# A nanobody against a PIN family toxin

The target is the PIN family toxin component of a toxin-antitoxin system from Myxococcota.

Target sequence: MLVVLDTSVLVAAWRSRLGASFELIRLLRAGRFEIAVSVPLVVEYESALLRNMSPGQRPSHVTAFVDYLCRVAHKQDVFFLWRPVLNDPNDDMVVELAMASRASAIITHNLRDFVPAAGLGVRVLAPAQFLLHLQGR

Starting nanobody, numbered sequentially rather than by an antibody scheme: EVQLQESGGGLVQAGGSLRLSCAASGREFIILAMGWFRQAPGKEREFVAEILIFTGKQYYADSVKGRFTISRDNAKNTVYLQMNSLKPEDTAVYYCAAMSPLSLKYEYWGQGTQVTVSS

The predicted pose of the binder on its target:
């Protein structure tokens, strides 16, 4: 199953080892699902993780994690922007990637920001909802 | 869990060289980076060098740039620190460390190997 992870999922996984977002990163490493990325999304991932570093982390730690995501992800070129669809251009690029890659869902903590994506046939799930799906329920 | 074992420490004269090794073993693990840290008596542990596993990018503390080189052997899950032009200030216990994708910090640590540089 191919999905797009909104940046909020990665930030939450970095902040807590006890949440659904962290468990999704564990399952990604185990090969239980696949992710798509685009160049703009990777840039946003890196920027957001740098802004959300914990004490004891270094910028190279962000680079190492982004390198890992890029190595395991489906790399999708996105040449068309549907920016008027949502209120935030960063959210528009997530929807555009999901459509271009034919991803089954967008995974995000910010469900309300992606409500219009349902009109484009893109399912939007919270991390906990997606985790239940991967567990077969 | 990852277990790390350093080797290659010892006594060397100033201007000399040493090569440290760090072997990683253990049950199922993915490592994003491996690095070397050092701690002199009465000082805090400080970063020395690191290598990012997937791209091979290398980072060094300013105090060791041009003298130390980090490298790895993919087949053996081993990293090396080649230390050239050693100075008495390089005297410390050197620790190997590894970072997993889940913590984004150096979570696994070896027991350390002593490096002593005599003047």
């Amino acid at each position: 199953m191919l999905v797009v992870l909104d940046t909020s999922v990665l930030v939450a996984a970095w902040r807590s080892r006890l949440g659904a977002s962290f468990e999704l990163i564990r399952l990604l490493r185990a090969g239980r699902f696949e992710i798509a990325v685009s160049v703009p999304l990777v840039v946003e991932y890196e920027s957001a993780l740098l802004r959300n570093m914990s004490p004891g982390q270094r910028p190279s730690h962000v680079t190492a994690f982004v390198d890992y995501l890029c190595r395991v992800a489906h790399k999708q070129d996105v040449f068309f922007l549907w920016r008027p669809v949502l209120n935030d251009p960063n959210d528009d690029m997530v929807v555009e990637l999901a459509m271009a890659s034919r991803a089954s869902a967008i995974i995000t903590h910010n469900l309300r920001d992606f409500v219009p994506a349902a009109g484009l046939g893109v399912r939007v799930l919270a991390p906990a909802q997606f985790l239940l799906h991967l567990q077969g329920r | 869990e990852v277990q790390l074992q350093e080797s290659g420490g010892g006594l060397v004269q100033a201007g000399g060289s040493l090569r440290l090794s760090c072997a990683a073993s253990g049950r199922e693990f993915i490592i994003l980076a491996m690095g070397w840290f050092r701690q002199a008596p009465g000082k805090e542990r400080e970063f020395v060098a690191e290598i990012l596993i997937f791209t091979g990018k290398q980072y060094y503390a300013d105090s060791v740039k041009g003298r130390f080189t980090i490298s790895r052997d993919n087949a053996k899950n081993t990293v090396y620190l080649q230390m050239n032009s050693l100075k008495p200030e390089d005297t410390a216990v050197y620790y190997c460390a590894a970072m997993s994708p889940l913590s984004l910090k150096y979570e696994y640590w070896g027991q350390g190997t002593q490096v002593t540089v005599s003047s």

The structures here are computed, not measured, so every effect on binding is a prediction.

## 1. L32M/A33L

We begin in the binder's CDR1, where L32 rests against the target's A64, F65 and Y68, and A33 makes no lasting contact. The mutant is expected to enhance affinity and becomes the working design. M32 keeps A64 and F65, while L33 reaches H61 and A64. Leucine plausibly fills space that alanine leaves empty, though either substitution could be responsible.

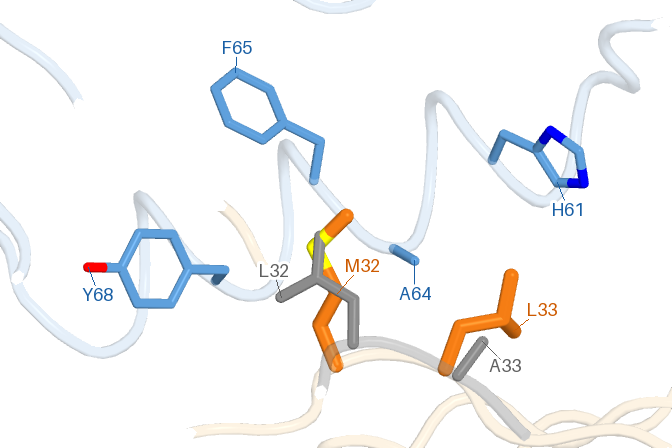
L32M/A33L beside target H61, A64, F65 and Y68, with old side chains gray, new ones orange and target residues blue. Only one of the repeated predictions is pictured each time, with dashes for its possible hydrogen bonds; the text counts only contacts that most of the models share.

## 2. I30Y/P101W

The binder's I30, in CDR1, and P101, in CDR3, both lean on target Y68. With aromatics in their place, affinity is expected to fall sharply. Y30 moves to target R29, and W101 spreads over I25, R26, R29, F65 and Y68. Broader contact evidently isn't enough: the bulk, or the loss of proline's rigidity, may unsettle the loops.

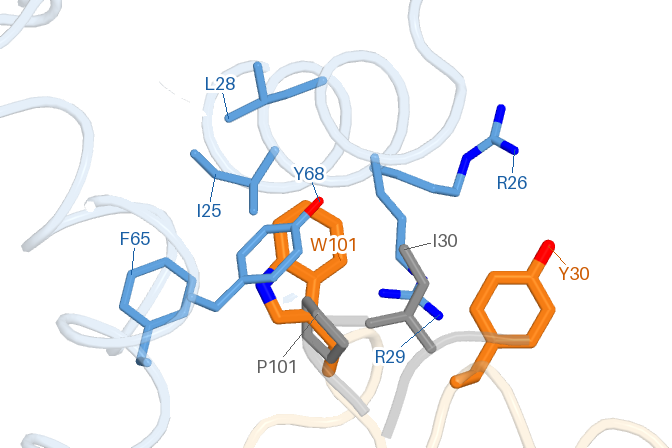
I30Y/P101W with target I25, R26, L28, R29, F65 and Y68.

## 3. F29S/L102T

The binder's F29, in CDR1, only grazes the target's R29, while L102 in CDR3 lies against target R26 and R29. This pair is expected to enhance affinity, so we carry both forward. S29 makes no steady contact, but T102 adds target F22 and I25 and hydrogen-bonds to R29, as does binder S100. Threonine's methyl and hydroxyl seem suited to this partly greasy, partly charged patch, although F29S may contribute.

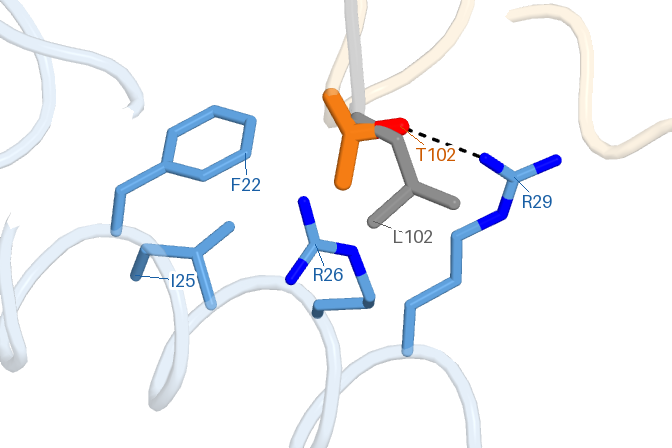
L102T with target F22, I25, R26 and R29.

## 4. E28S/P101Y

Binder E28, in CDR1, just brushes target R29, and P101 now sits on R29 and Y68. We expect this mutant to reduce affinity greatly. S28 has no lasting contact. Y101 keeps proline's partners, but binder I30 leaves Y68 and S100 loses its hydrogen bond. Proline may be holding CDR3 in shape, though removing an acid near R29 could also hurt.

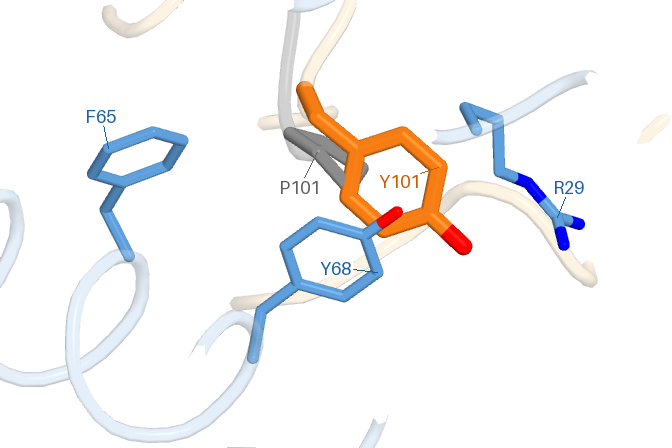
P101Y with target R29, F65 and Y68.

## 5. L52E/Y59D

Turn to CDR2, where L52 covers the target's T63 and A64, and Y59 covers S60. Making both acidic is expected to reduce affinity. D59 forms a salt bridge with target R58, and E52 hydrogen-bonds to the A64 backbone. But E52 also lands close to target D67, and that repulsion may outweigh the gains.

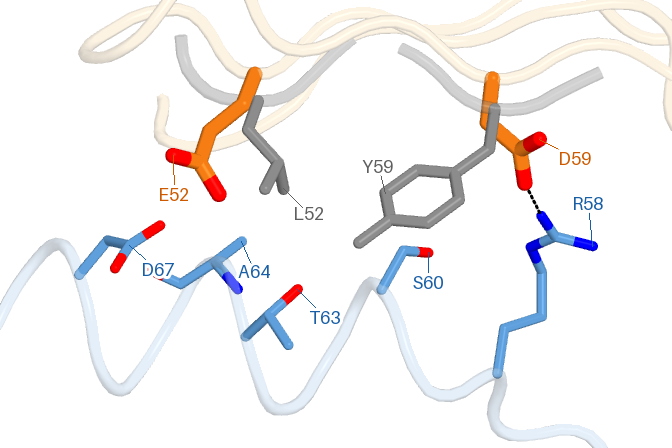
L52E/Y59D with target R58, S60, T63, A64 and D67.

## 6. F54V

Also in CDR2, F54 lies across the target's D67, Y68 and R71. This substitution alone is expected to reduce affinity steeply. Valine retains only D67, so it is probably too short for a site where a flat ring can meet both a tyrosine and an arginine.

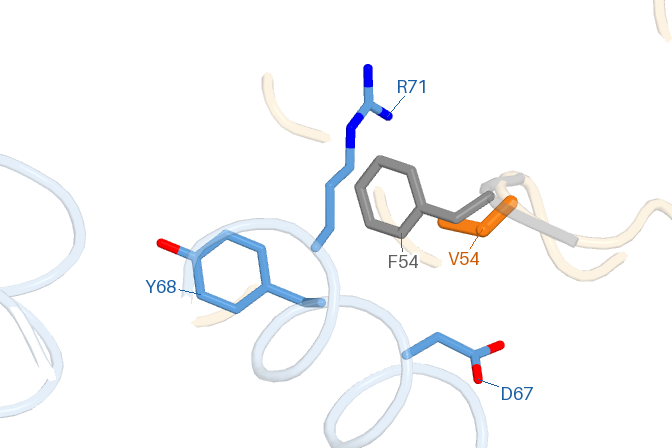
F54V with target D67, Y68 and R71.

## 7. T102I/K105Y

In CDR3, T102 touches target F22, I25 and R26 and hydrogen-bonds to R29, while K105 skims G56 and H61. Reduced affinity is the expectation here. Y105 finds target Q57, but I102 keeps only R26 and R29, without the hydrogen bond. Isoleucine branches like threonine yet has no hydroxyl, which may explain part of the loss.

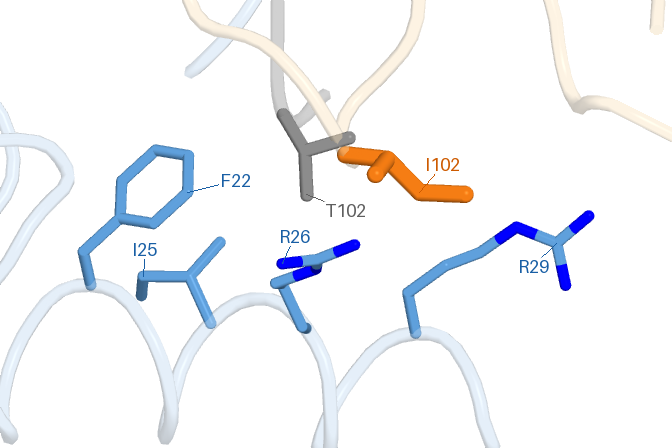
T102I with target F22, I25, R26 and R29.

## 8. T102A/L104V

Now we shrink T102, on that same patch around target R29, along with L104, which nestles against target W14, R17 and F22. The mutant is expected to reduce affinity. A102 hardly reaches the target, and V104 keeps just W14 and a backbone hydrogen bond to Q57. Both side chains look too short, though we can't separate their effects.

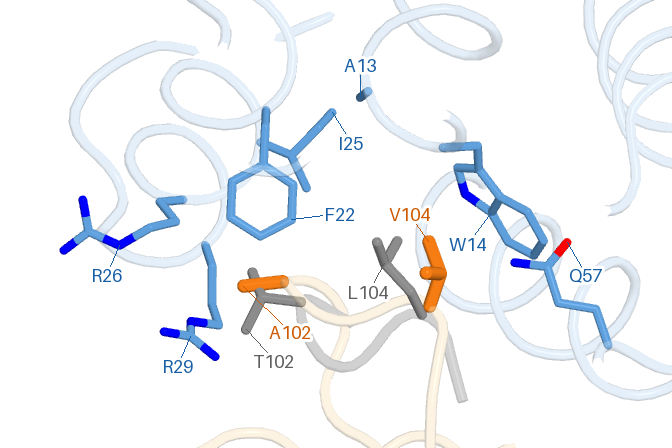
T102A/L104V with target A13, W14, F22, I25, R26, R29 and Q57.

## 9. F54M/Y106F

F54 spans target D67, Y68 and R71, and Y106 in CDR3 rests on H61. Together, these substitutions are expected to reduce affinity substantially. F106 stays on H61, and M54 holds Y68 and R71 but lets go of D67. Given F54V, we suspect position 54, where a flexible chain may be a poor stand-in for a ring.

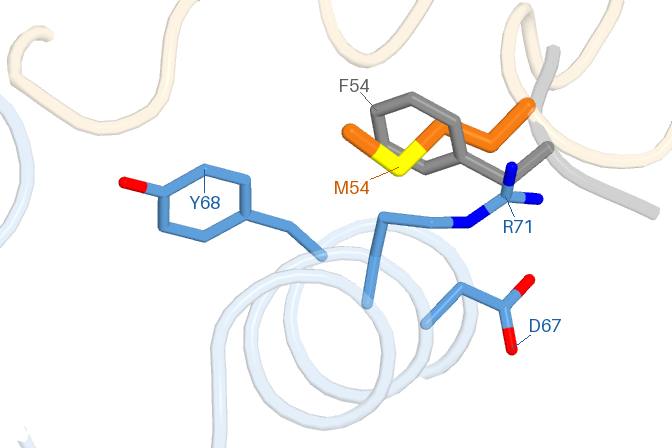
F54M with target D67, Y68 and R71.

## 10. L52R/Y106V

Binder L52 sits over target T63 and A64, and Y106 over H61. This mutant is expected to leave affinity about the same, and we don't adopt it. R52 keeps leucine's contacts, hydrogen-bonds to T63 and forms a salt bridge with D67, while V106 still touches H61. A positive charge seems more welcome here than a negative one, but gains and losses may cancel.

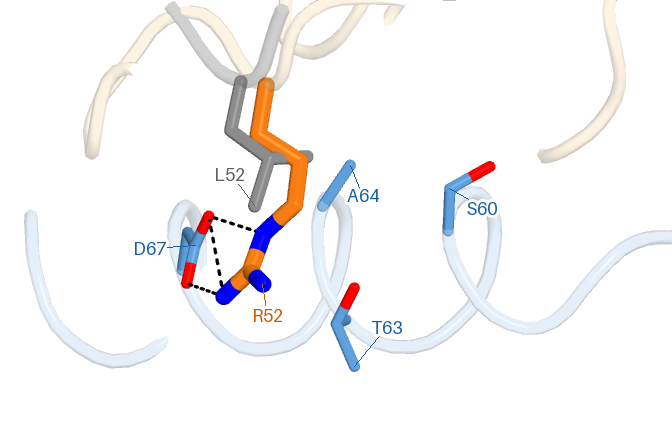
L52R with target S60, T63, A64 and D67.

## 11. F54M/M99I

Here the ring over target D67, Y68 and R71 becomes methionine, and M99, a CDR3 neighbor of target H61, becomes isoleucine. Affinity is expected to drop a long way. I99 preserves the H61 contact, while M54 again misses D67. A similar result with a different partner strengthens the case against F54M, without isolating it.

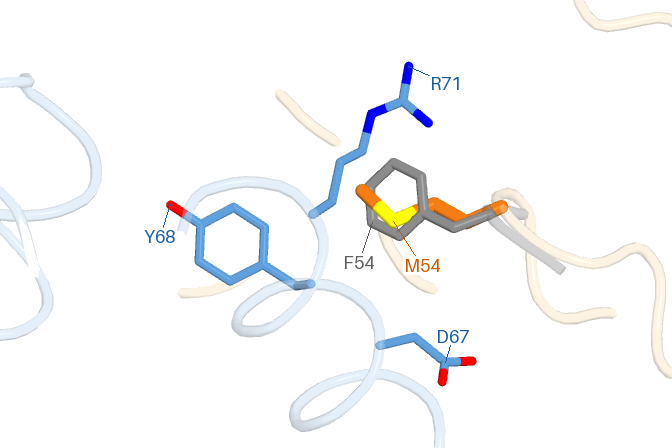
F54M with target D67, Y68 and R71.

## 12. L33F/Y106S

Binder L33 fits against target H61 and A64, and Y106 also touches H61. The pair is expected to reduce affinity severely. No reliable binding pose emerges, so we have no new contacts to read. Phenylalanine might crowd the helix, or serine might leave CDR3 unsupported, but both are guesses.

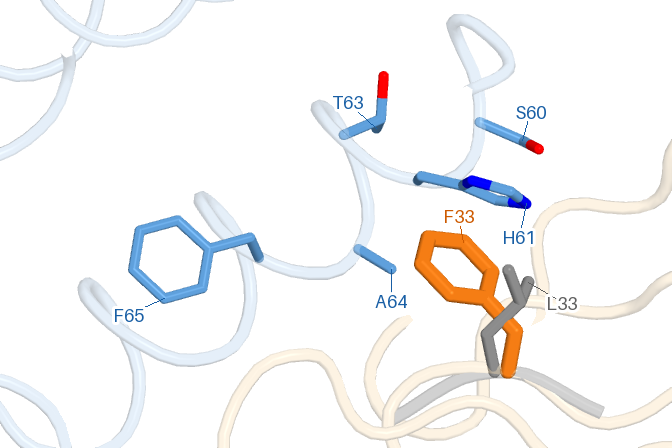
L33F, with the mutant overlaid on the working design's pose, beside target S60, H61, T63, A64 and F65.

## 13. I30F/E50D

I30 contacts target R29 and Y68, while E50 in CDR2 forms a salt bridge with R58 and a hydrogen bond with S60. We expect this mutant to reduce affinity. D50 preserves both polar links, but F30 keeps only R29, and binder F54 slips off D67 and Y68. Like tyrosine earlier, a ring at position 30 may disturb the packing around Y68.

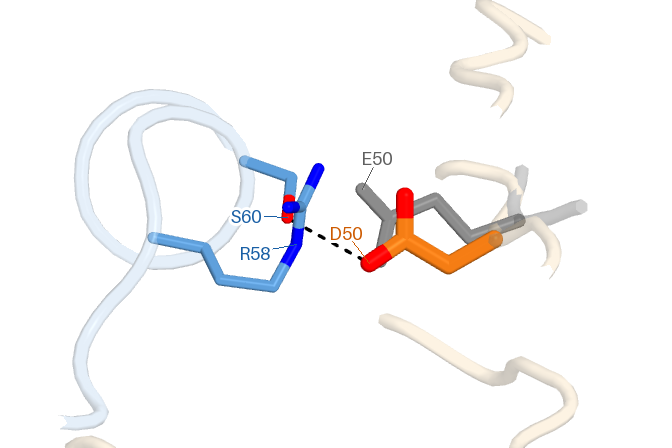
E50D with target R58 and S60.

## 14. F54H/P101R

F54 and P101 both touch target Y68, with F54 also on D67 and R71, and P101 on R29. These substitutions are expected to reduce affinity heavily. The modeled complex is too uncertain for contacts to explain why. Arginine near target R29 could be repelled, and histidine is smaller and more polar than phenylalanine.

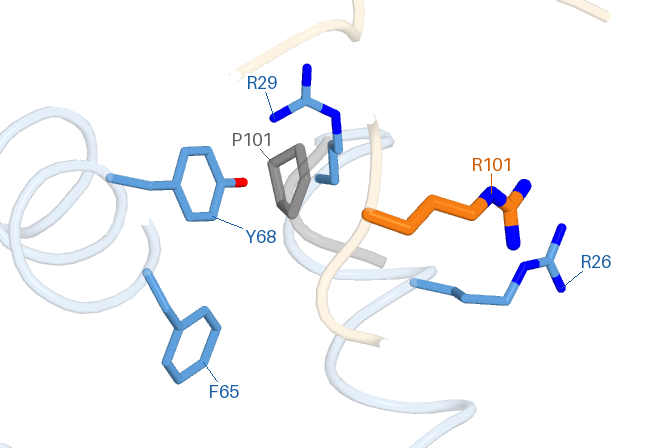
P101R with target R26, R29, F65 and Y68.

## 15. F54L/L104G

F54 covers target D67, Y68 and R71, and L104 covers W14, R17 and F22. Trimming both is expected to reduce affinity. L54 retains only R71, and G104 offers just a backbone hydrogen bond to H61. Lost hydrophobic packing is the likely cost, though the contacts don't tell us why it is milder than with F54V.

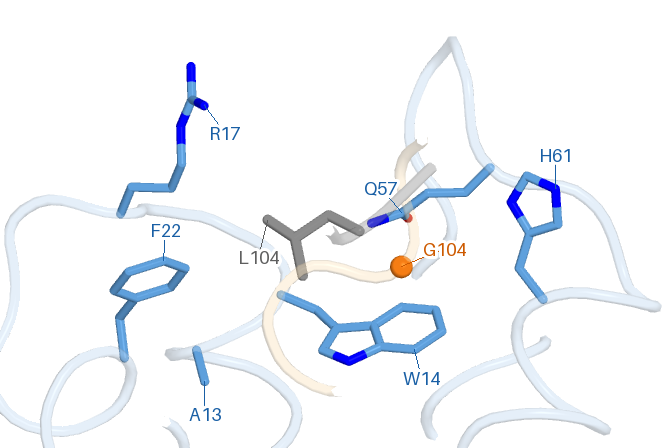
L104G with target A13, W14, R17, F22, Q57 and H61.

## 16. L33G/Y106L

We return to binder L33, on target H61 and A64, and Y106, on H61. For this mutant, we expect a large reduction in affinity. L106 still meets H61, but G33 has no stable contact. Since position 106 accepted valine alongside L52R, the gap left at 33, or glycine's flexibility, is the likelier cause.

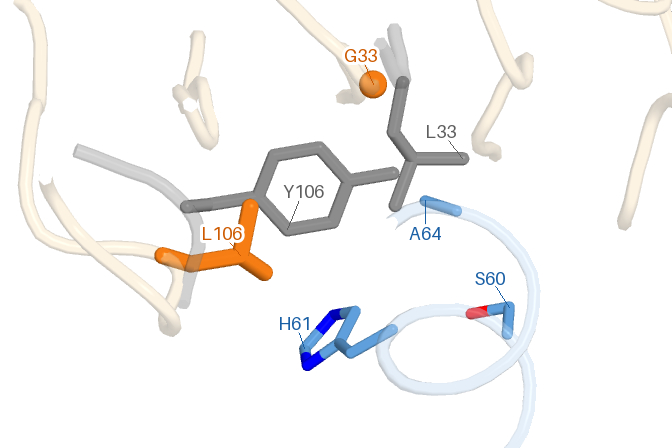
L33G/Y106L with target S60, H61 and A64.

## 17. M99F

M99 in CDR3 touches the target's H61. Phenylalanine here is expected to enhance affinity, and it joins the working design. F99 reaches both H61 and A64, suggesting that the ring fills this space better. The interface also shifts: binder E1 forms a salt bridge with target R29, binder R27 comes near that same positive charge, and binder S29 makes a backbone hydrogen bond to R71. Notably, F54 loses Y68 and R71.

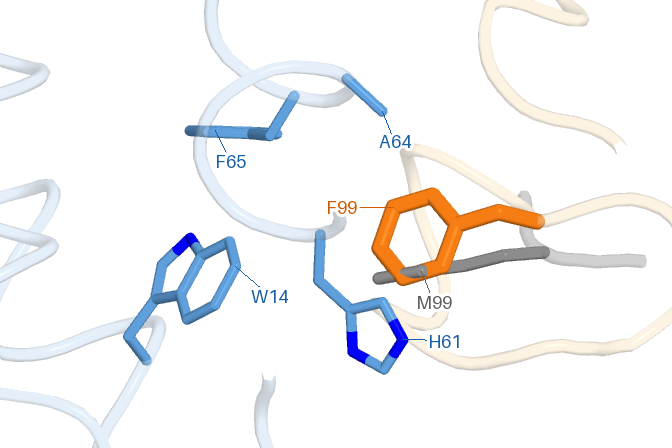
M99F with target W14, H61, A64 and F65.

## 18. M32L/L52I

M32 in CDR1 now stretches across target A64, D67, Y68 and R71, and L52 in CDR2 rests on T63 and A64. This mutant is expected to reduce affinity considerably. I52 keeps its partners, while L32 trades D67 and R71 for F65, and the new links from binder E1 and S29 vanish. Methionine's reach may matter, although isoleucine's branching could also disturb the fit.

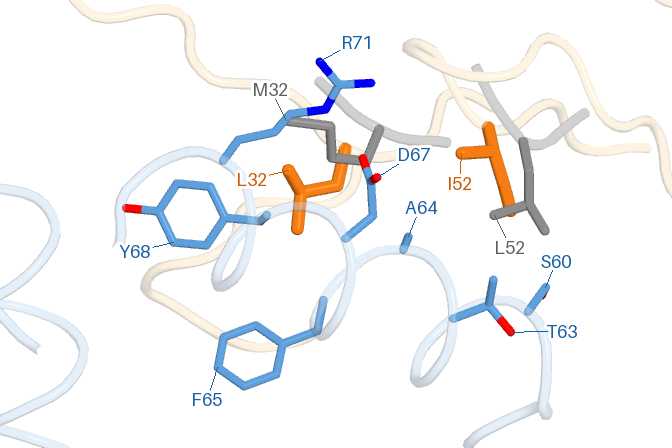
M32L/L52I with target S60, T63, A64, F65, D67, Y68 and R71.

## What this target wants from a binder

The best design is mutant 17, which carries F29S/L32M/A33L/M99F/L102T. Its modeled interface is confident, and it is expected to bind far more tightly than the starting nanobody.

Final sequence: EVQLQESGGGLVQAGGSLRLSCAASGRESIIMLMGWFRQAPGKEREFVAEILIFTGKQYYADSVKGRFTISRDNAKNTVYLQMNSLKPEDTAVYYCAAFSPTSLKYEYWGQGTQVTVSS

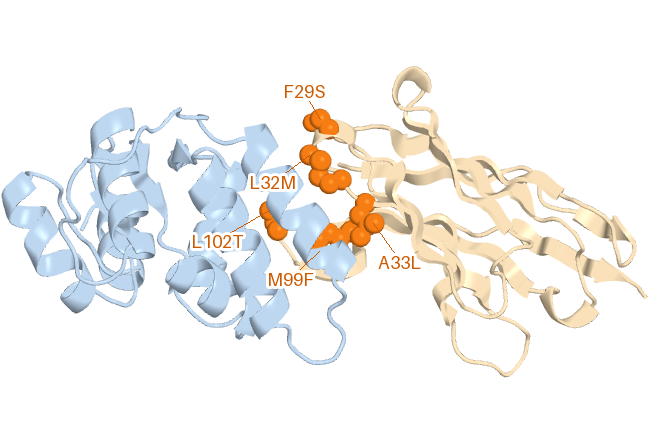
The final complex, with the target pale blue, the binder pale orange and side chains that differ from the start as orange spheres.

The predictions favor close hydrophobic cover of the target helix from S60 to R71. On the binder, that means flexible methionine at 32, leucine at 33 and phenylalanine at 99, with compact I30 and P101 against target Y68. Of the adopted substitutions, only M99F is tested alone.

Toward the edges, they favor small, hydroxyl-bearing threonine at binder position 102 for target R29, leucine at 104 for W14, F22 and F65, and an acid at 50 for R58 and S60. Leucine at 52 covers T63 and A64. Phenylalanine at 54 outperforms every replacement tried, although all those comparisons precede M99F, after which it no longer packs steadily against the target.

The predictions argue against rings at binder position 30, bulky replacements for P101, glycine or phenylalanine at 33, shorter side chains at 104 and an acid at 52 beside target D67. These warnings rest on paired substitutions, so hold them with some caution.